The target is a bacterial gamma-butyrobetaine hydroxylase-like N-terminal domain-containing protein.

Target sequence: MTATTPWPTELRLAKDRRTLTVSFEGGESHVLSAEYLRVTSPSAEVQGHSPAERKTVPGKSAVQILAVEPVGNYAVRLSFDDMHSSGIYGWDYLAKLGRERDRIWGEYLAELEAKGLSREPRR

Starting antibody Fv, with its heavy chain (HC) and light chain (LC) each numbered sequentially: VH: QLQLQESGPGLVKPSETLTLTCTVSGGSISNSYYRWVWIRQPPGKGLEWIGHIFSKGNAAYNPSLKSRVTVSVDTSKNQFSLKLNSVAATDTALYYCARYTLIVDIYDSTIWGQGTLVTVSS VL: QSALTQPASVSGSPGQSITISCTGTSSDILKKSYVSWYQQHPGKAPELMIYKDSKRPSGVSDRFSGSKSGNTASLTISGLQAEDEADYYCSSDPIFRPSVFGGGTKLTVL

A model of the two together, with the target as the first chain:
Amino acid sequence: MTATTPWPTELRLAKDRRTLTVSFEGGESHVLSAEYLRVTSPSAEVQGHSPAERKTVPGKSAVQILAVEPVGNYAVRLSFDDMHSSGIYGWDYLAKLGRERDRIWGEYLAELEAKGLSREPRR
Amino acid sequence: QLQLQESGPGLVKPSETLTLTCTVSGGSISNSYYRWVWIRQPPGKGLEWIGHIFSKGNAAYNPSLKSRVTVSVDTSKNQFSLKLNSVAATDTALYYCARYTLIVDIYDSTIWGQGTLVTVSS
Amino acid sequence: QSALTQPASVSGSPGQSITISCTGTSSDILKKSYVSWYQQHPGKAPELMIYKDSKRPSGVSDRFSGSKSGNTASLTISGLQAEDEADYYCSSDPIFRPSVFGGGTKLTVL
């Protein structure tokens, strides 16, 4: 991050629970889909303990956010309707996800294609 | 429909601990989309924010009061409470509880209680 | 001393417009957070008049407007009426950090 990691000024969960908008001091604002947040979860379940252990999580195009719970003054825990609730999203990480959305999402889509995986949930 | 009601002693002696409780009716204190706030107003003076708490227990406090104040939540009773240690005459005030929005899906107005007067006197 | 400075009093005549200012004592407090405005009549709890710098809750007259430029927020009341006589407080509410109220402004309608 540059010299500042801004504080959030607003957390907005859409009525359909598929979008979390995070707004920051200074006017920076990011619309983050539940799918994007789910597949980029900072939990060890997704990220592992090294970059080589990071998982490409398929099948989350329909996921919804069920809860947004503060963790201290530095993060939120997100709970998803696929029962994933171990991700703690710090303000710096949410800002990164927003600022680098096109690159991170593009890499995810390329990983799915390379592995023959899909965004669509299986039954 | 949601209502907040403060309760507690009207009179507290200097150096003792003030405890106030806010009872929430018409809604659940367990809702993670809100935070629960204490505010006070000395007679004839302005509003002073004391602190807030989320349903899972994390809190923030006015730096000038932080060493003496604790806010807590009891979800089983649908209540949250203020404890202020070592009170002095300057703690005499009308105390309000309030509900503020944390997650904005539909922005709600802030909801305030009626206030309860606490006098600190020997 | 509050971190938000308001004039102690303002006055105006019925039908006029008045503006109440709210300035952070440090140079960037209000640049970093939303401002709310509250109206308080004697013996009553404060009522929210403006939130998120300039938005009105349902039921609040469009005679009340809020704005913010840099570290200064303003509440403007147009078409003053006798019932507007009250105390007015600005508030900075950085939802994960401590909040603060301004010292309050008494509005007198002459």

Nothing here is measured: every structure and outcome is a computed prediction.

Problem 1. Does HC F54W make the predicted binder–target association less stable?

Solution. Yes, the modelled association becomes less stable. HC Phe54, in CDR-H2, rests against target Pro70, and with tryptophan there the binder has no reliable pose. Aromatic rings stack well on proline, but the larger indole may not fit this spot. The starting design remains the running best.

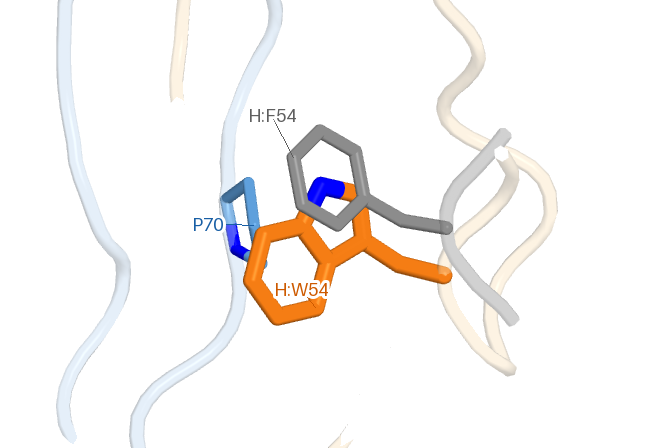
HC F54W beside target Pro70, with the old side chain in gray, the new one in orange and the target in blue. Dashes in these pictures mark polar contacts in a single prediction; a bond that most other predictions lack is treated as absent in the text.

Problem 2. Quick sanity check on HC I106D: predicted gain, loss, or wash?

Solution. A large predicted gain. HC Ile106, in CDR-H3, has no lasting contact with the target, whereas aspartate forms a salt bridge with target Lys15. Elsewhere, HC Tyr33 now lies against target Val68 and hydrogen-bonds to its backbone, and HC Lys56 pairs with target Glu69. HC Ile103 lets go of target Leu13, and LC Phe96 of target Pro70. Trading an idle hydrophobic group for a complementary charge probably drives the gain. This mutant becomes the running best.

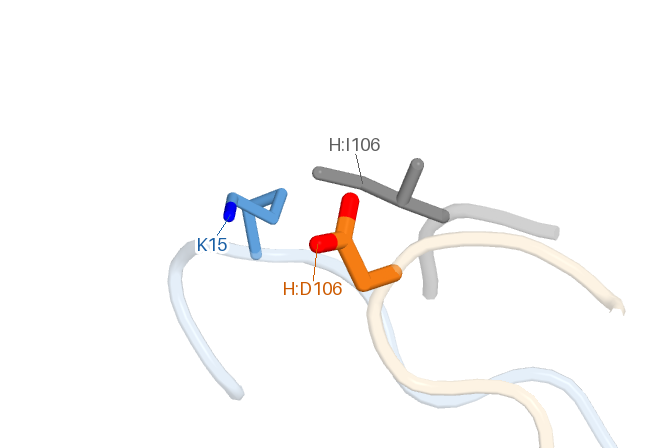
HC I106D with target Lys15.

Problem 3. After LC I95L, is the binder expected to bind worse than the running best?

Solution. No, it is predicted to bind better. LC Ile95, in CDR-L3, touches target Thr9; leucine keeps that contact and also reaches target Glu10. Leucine branches one carbon farther from the backbone, which may let the same bulk cover more of this target strand. The swap is carried forward.

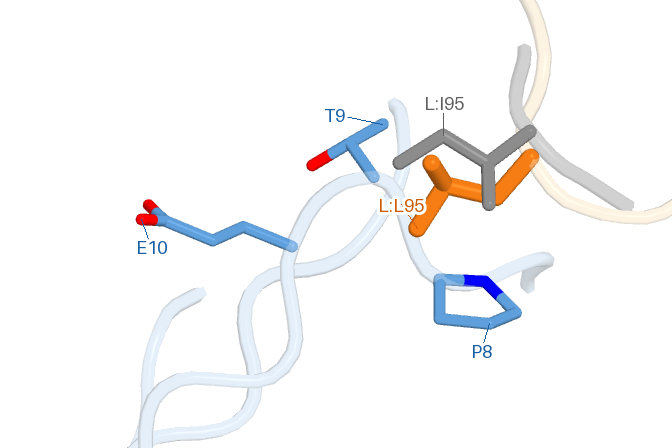
LC I95L next to target Pro8, Thr9 and Glu10.

Problem 4. Could HC F54K cost the binder some of its predicted grip on the target?

Solution. Yes, the modelled grip loosens sharply. The swap removes the ring that meets target Pro70, and the mutant cannot be placed with confidence. A flexible, charged lysine offers proline no flat face. Since tryptophan also fares poorly, the site seems to favor a ring of phenylalanine's size.

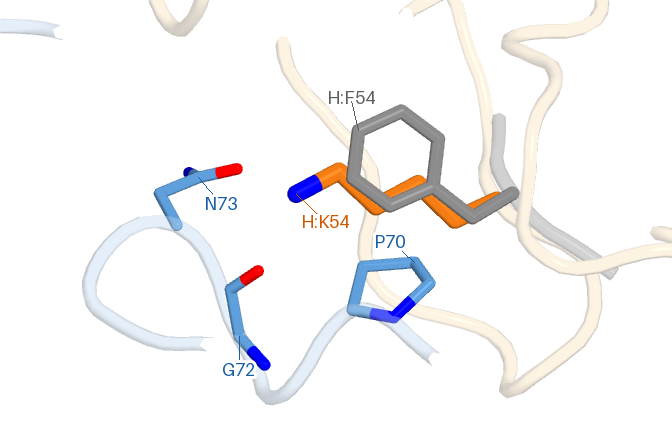
HC F54K laid onto the running best's pose, near target Pro70, Gly72 and Asn73.

Problem 5. Does LC F96Y make the modelled association less stable?

Solution. Yes, it is predicted to be far less stable. LC Phe96, in CDR-L3, nestles among target Trp7, Pro8, Leu11, Asn73 and Trp91, while the tyrosine mutant yields no trustworthy pose. Tyrosine adds only a hydroxyl, but this largely nonpolar pocket may lack the room or a well-placed hydrogen-bond partner for it.

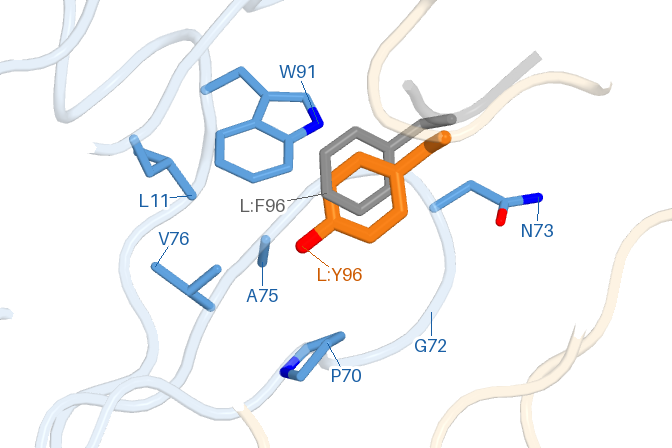
LC F96Y among target residues including Leu11, Pro70, Asn73 and Trp91.

Problem 6. Is HC S32L a predicted gain, a loss, or a wash?

Solution. A large predicted loss. HC Ser32, in CDR-H1, hydrogen-bonds to the backbone of target Val68 and touches target Glu69. Leucine still touches that glutamate but has no hydroxyl for the bond. The salt bridge from HC Lys56 to target Glu69 also goes, as does the hydrogen bond from HC Asn58 to target Asn73. A small polar side chain probably lets this loop sit close to the target strand.

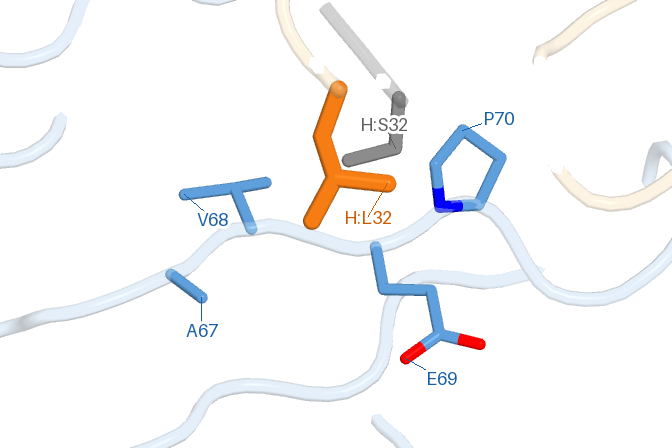
HC S32L alongside target Ala67, Val68, Glu69 and Pro70.

Problem 7. Does the prediction make LC K32L a worse binder than the running best?

Solution. No, it is expected to bind about the same. LC Lys32, in CDR-L1, leans on target Glu25 without forming a salt bridge, and leucine does likewise. The contact seems to need only a hydrocarbon chain, which both supply. The running best keeps its lysine.

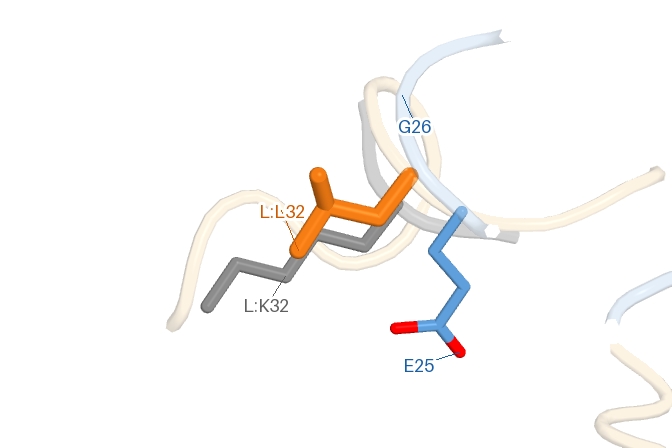
LC K32L near target Glu25 and Gly26.

Problem 8. Could HC Y33F loosen the binder's modelled grip?

Solution. Yes, the predicted grip loosens greatly. HC Tyr33, in CDR-H1, lies on target Val68 and hydrogen-bonds to its backbone. Without the hydroxyl, the ring sits against target Leu13, Arg17 and Ala67 instead. HC Lys56 loses target Glu69, and HC Asn58 loses its packing with target Gly72 and its bond to target Asn73. Some new LC packing does not compensate. The hydroxyl appears to anchor the ring and help align the neighboring loop.

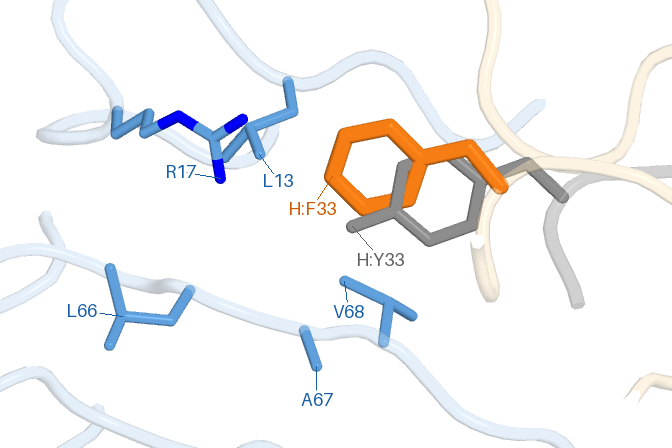
HC Y33F with target Leu13, Arg17, Leu66, Ala67 and Val68.

Problem 9. Does HC V104K destabilize the predicted association?

Solution. Yes, the computed association becomes less stable. HC Val104, in CDR-H3, pairs backbone to backbone with target Leu11 and Leu13, and its side chain meets target Arg12. Lysine keeps all this and touches target Glu10, though without a salt bridge. The backbone of HC Ala59 gains a hydrogen bond to target Asn73, but HC Tyr33 loses its bond to target Val68. Valine, branched at the beta carbon, favors an extended backbone and may support the pairing better.

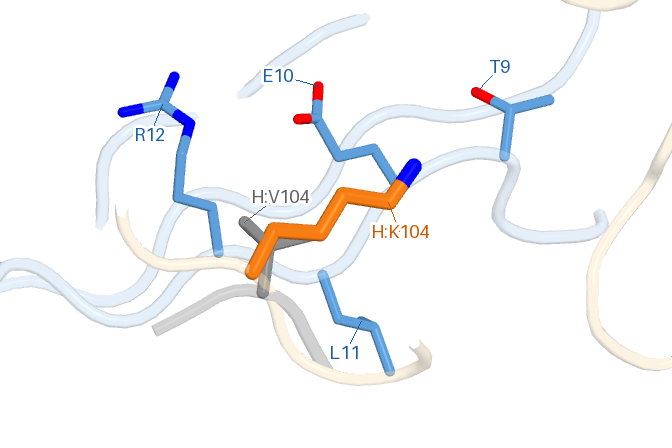
HC V104K beside target Thr9, Glu10, Leu11 and Arg12.

Problem 10. Quick check on LC R97K: gain, loss, or wash in the prediction?

Solution. A predicted wash. LC Arg97, in CDR-L3, lies against target Trp7 and forms a salt bridge with target Glu25, and lysine does both. HC Asn58 loses its hydrogen bond to target Asn73 at no evident cost. Either long, positive side chain seems to serve, and the running best retains arginine.

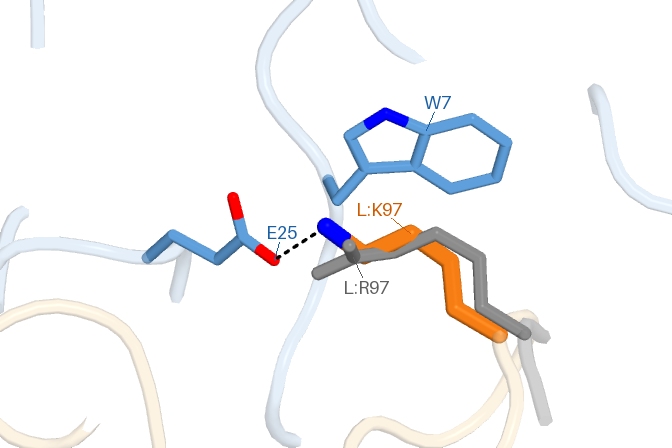
LC R97K with target Trp7 and Glu25.

Problem 11. With LC F96M, is predicted binding worse than for the running best?

Solution. Yes, it is predicted to be far worse. Methionine keeps the contacts of LC Phe96 with target Asn73 and Trp91 and adds target Pro70, but gives up target Trp7, Pro8 and Leu11. LC Leu95 picks up the last two, and HC Asp106 gains a salt bridge with target Arg12, yet HC Tyr33 leaves target Val68 and HC Asn58 no longer presses on target Gly72. Taken with the tyrosine mutant, this suggests a pocket best filled by a plain, rigid ring.

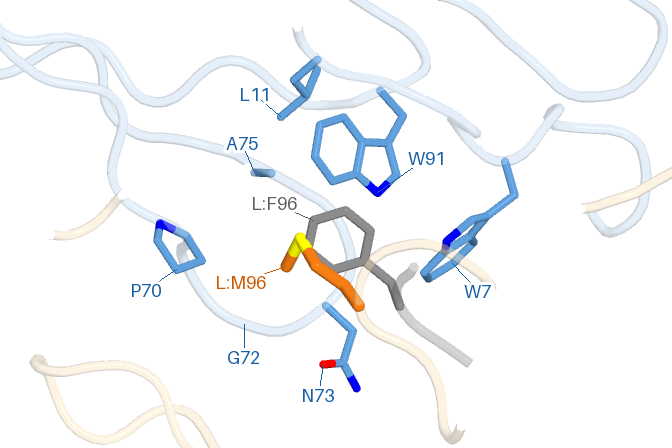
LC F96M among target residues including Trp7, Leu11, Pro70, Asn73 and Trp91.

Problem 12. Could HC V104L cost the binder some of its expected grip?

Solution. Yes, the predicted grip loosens. Leucine preserves the backbone bonds to target Leu11 and Leu13 and the contact with target Arg12, and it reaches target Glu10. LC Tyr34 gains a hydrogen bond to that glutamate, but HC Tyr33 again loses its bond to target Val68. Neutral leucine behaves much like lysine, so extra length or lost beta branching is a likelier cause than charge.

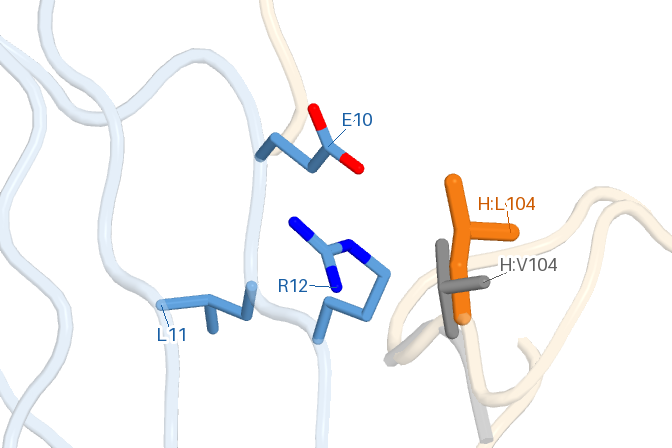
HC V104L next to target Glu10, Leu11 and Arg12.

Problem 13. Does LC R97F make the computed association less stable?

Solution. Yes, it is predicted to be much less stable. Phenylalanine might in principle stack on target Trp7, but it cannot replace the salt bridge from LC Arg97 to target Glu25, and no dependable pose emerges. Since lysine is tolerated, the positive charge is probably what this position needs.

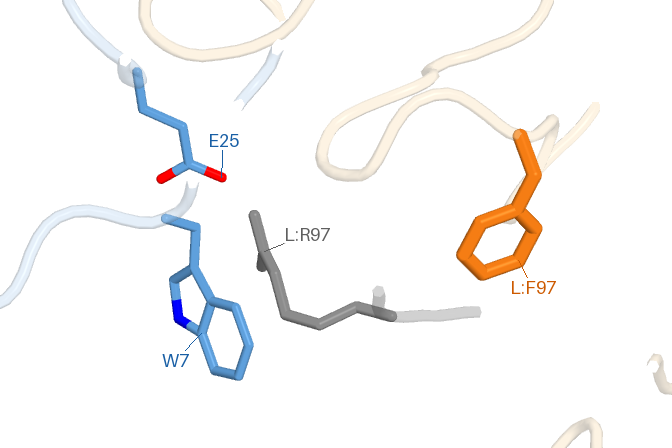
LC R97F laid onto the running best's pose, with target Trp7 and Glu25.

Problem 14. What is the prediction for HC D108Y: gain, loss, or wash?

Solution. A predicted gain. Neither HC Asp108, in CDR-H3, nor the tyrosine replacing it stays in touch with the target, so the contacts do not explain the result. An effect on the loop's shape or the binder's charge is possible, but only a guess. This mutant becomes the running best.

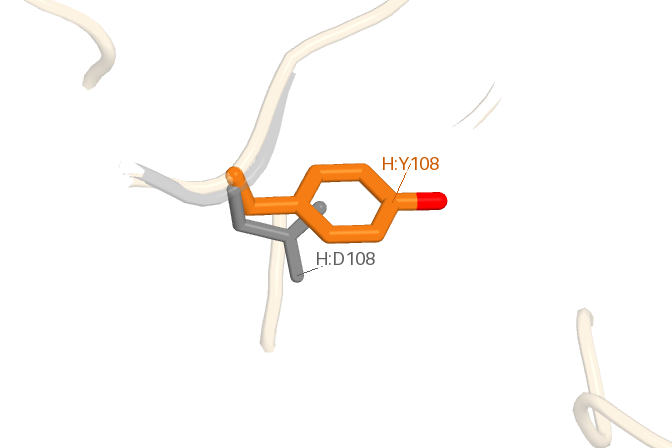
HC D108Y, with no target residue close enough to draw.

Problem 15. Is the LC K52L mutant modelled as a worse binder than the running best?

Solution. Yes, it is expected to bind far worse. LC Lys52, in CDR-L2, lies against target Glu10 and forms a salt bridge with it, while sitting near the like charge of target Arg12. Leucine removes both attraction and repulsion, and the binder's placement becomes uncertain. The salt bridge apparently gives more than the nearby arginine takes away.

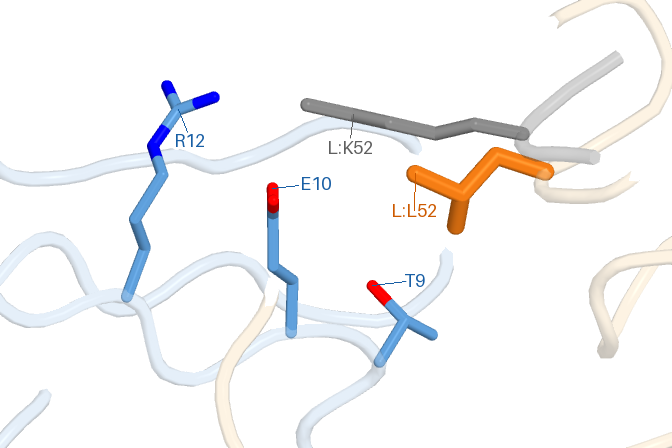
LC K52L near target Thr9, Glu10 and Arg12.

Problem 16. Could LC K52N weaken the binder's predicted hold on the target?

Solution. Yes, the modelled hold weakens greatly. The binder adopts a different pose, in which LC Asn52 rests on target Arg12 and hydrogen-bonds to it and to the backbone of target Leu13. The salt bridge with target Glu10 is gone. Polar and nonpolar neutral replacements both fare badly, suggesting that this charge pair helps set the binder's orientation.

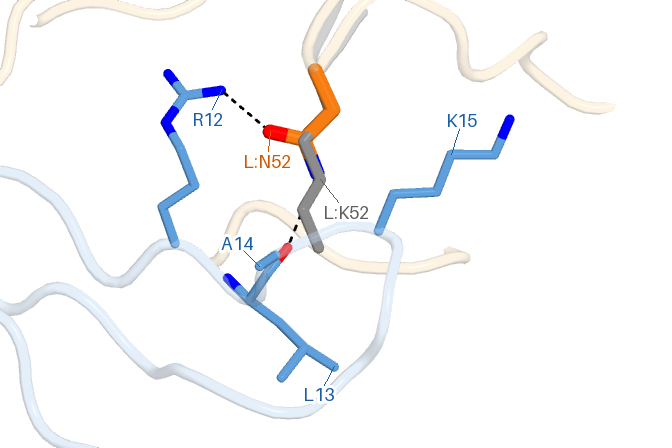
LC K52N with the running best laid onto the mutant's pose, beside target Arg12, Leu13, Ala14 and Lys15.

Problem 17. Does HC L102W make the predicted association less stable?

Solution. Yes, the modelled association becomes less stable. HC Leu102, in CDR-H3, touches target Pro70, as does tryptophan. HC Asn58 and LC Phe96 now reach that proline too, and LC Leu95 reaches target Leu11. However, HC Ser32 and HC Tyr33 lose their hydrogen bonds to the backbone of target Val68, and HC Ser32 leaves target Glu69. The bulky indole seems to displace CDR-H1, trading well-placed polar bonds for less useful packing.

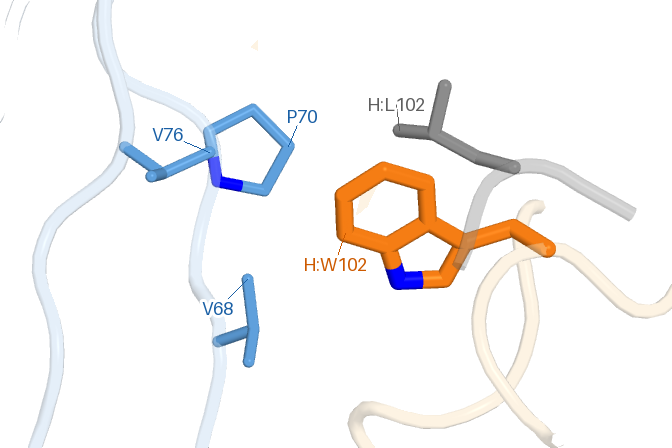
HC L102W with target Val68, Pro70 and Val76.

The overall best is the mutant from Problem 14, which carries HC I106D, LC I95L and HC D108Y. It is predicted to bind far better than the starting design, and its interface is modelled with confidence.

Final sequence: VH: QLQLQESGPGLVKPSETLTLTCTVSGGSISNSYYRWVWIRQPPGKGLEWIGHIFSKGNAAYNPSLKSRVTVSVDTSKNQFSLKLNSVAATDTALYYCARYTLIVDDYYSTIWGQGTLVTVSS VL: QSALTQPASVSGSPGQSITISCTGTSSDILKKSYVSWYQQHPGKAPELMIYKDSKRPSGVSDRFSGSKSGNTASLTISGLQAEDEADYYCSSDPLFRPSVFGGGTKLTVL

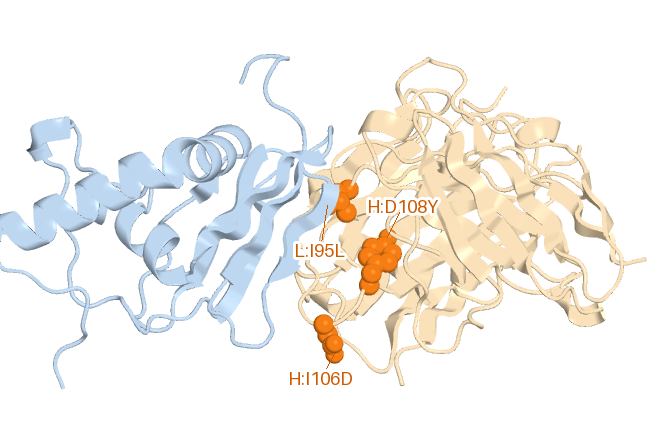
The whole final complex, with the target in pale blue, the binder in pale orange and the side chains that differ from the start as orange spheres.

The predictions favor a binder that hydrogen-bonds to the backbone of two target strands. On one, compact, beta-branched HC Val104 pairs with target Leu11 and Leu13. On the other, the hydroxyl-bearing HC Ser32 and HC Tyr33 hold target Val68. For packing, they favor a plain ring at LC Phe96 in the pocket around target Trp7, Leu11 and Trp91, HC Phe54 and HC Leu102 against target Pro70, and LC Leu95 along target Thr9 and Glu10.

They also favor matched charges: aspartate at HC 106 for target Lys15, lysine at LC 52 for target Glu10, and arginine or lysine at LC 97 for target Glu25. Tyrosine is preferred to aspartate at HC 108 for unclear reasons, and LC 32 accepts lysine or leucine. The swaps to avoid, by these predictions, are those that neutralize the salt bridges, strip the CDR-H1 hydroxyls, replace either contacting phenylalanine, or enlarge HC 102 or HC 104, even when new contacts appear in exchange.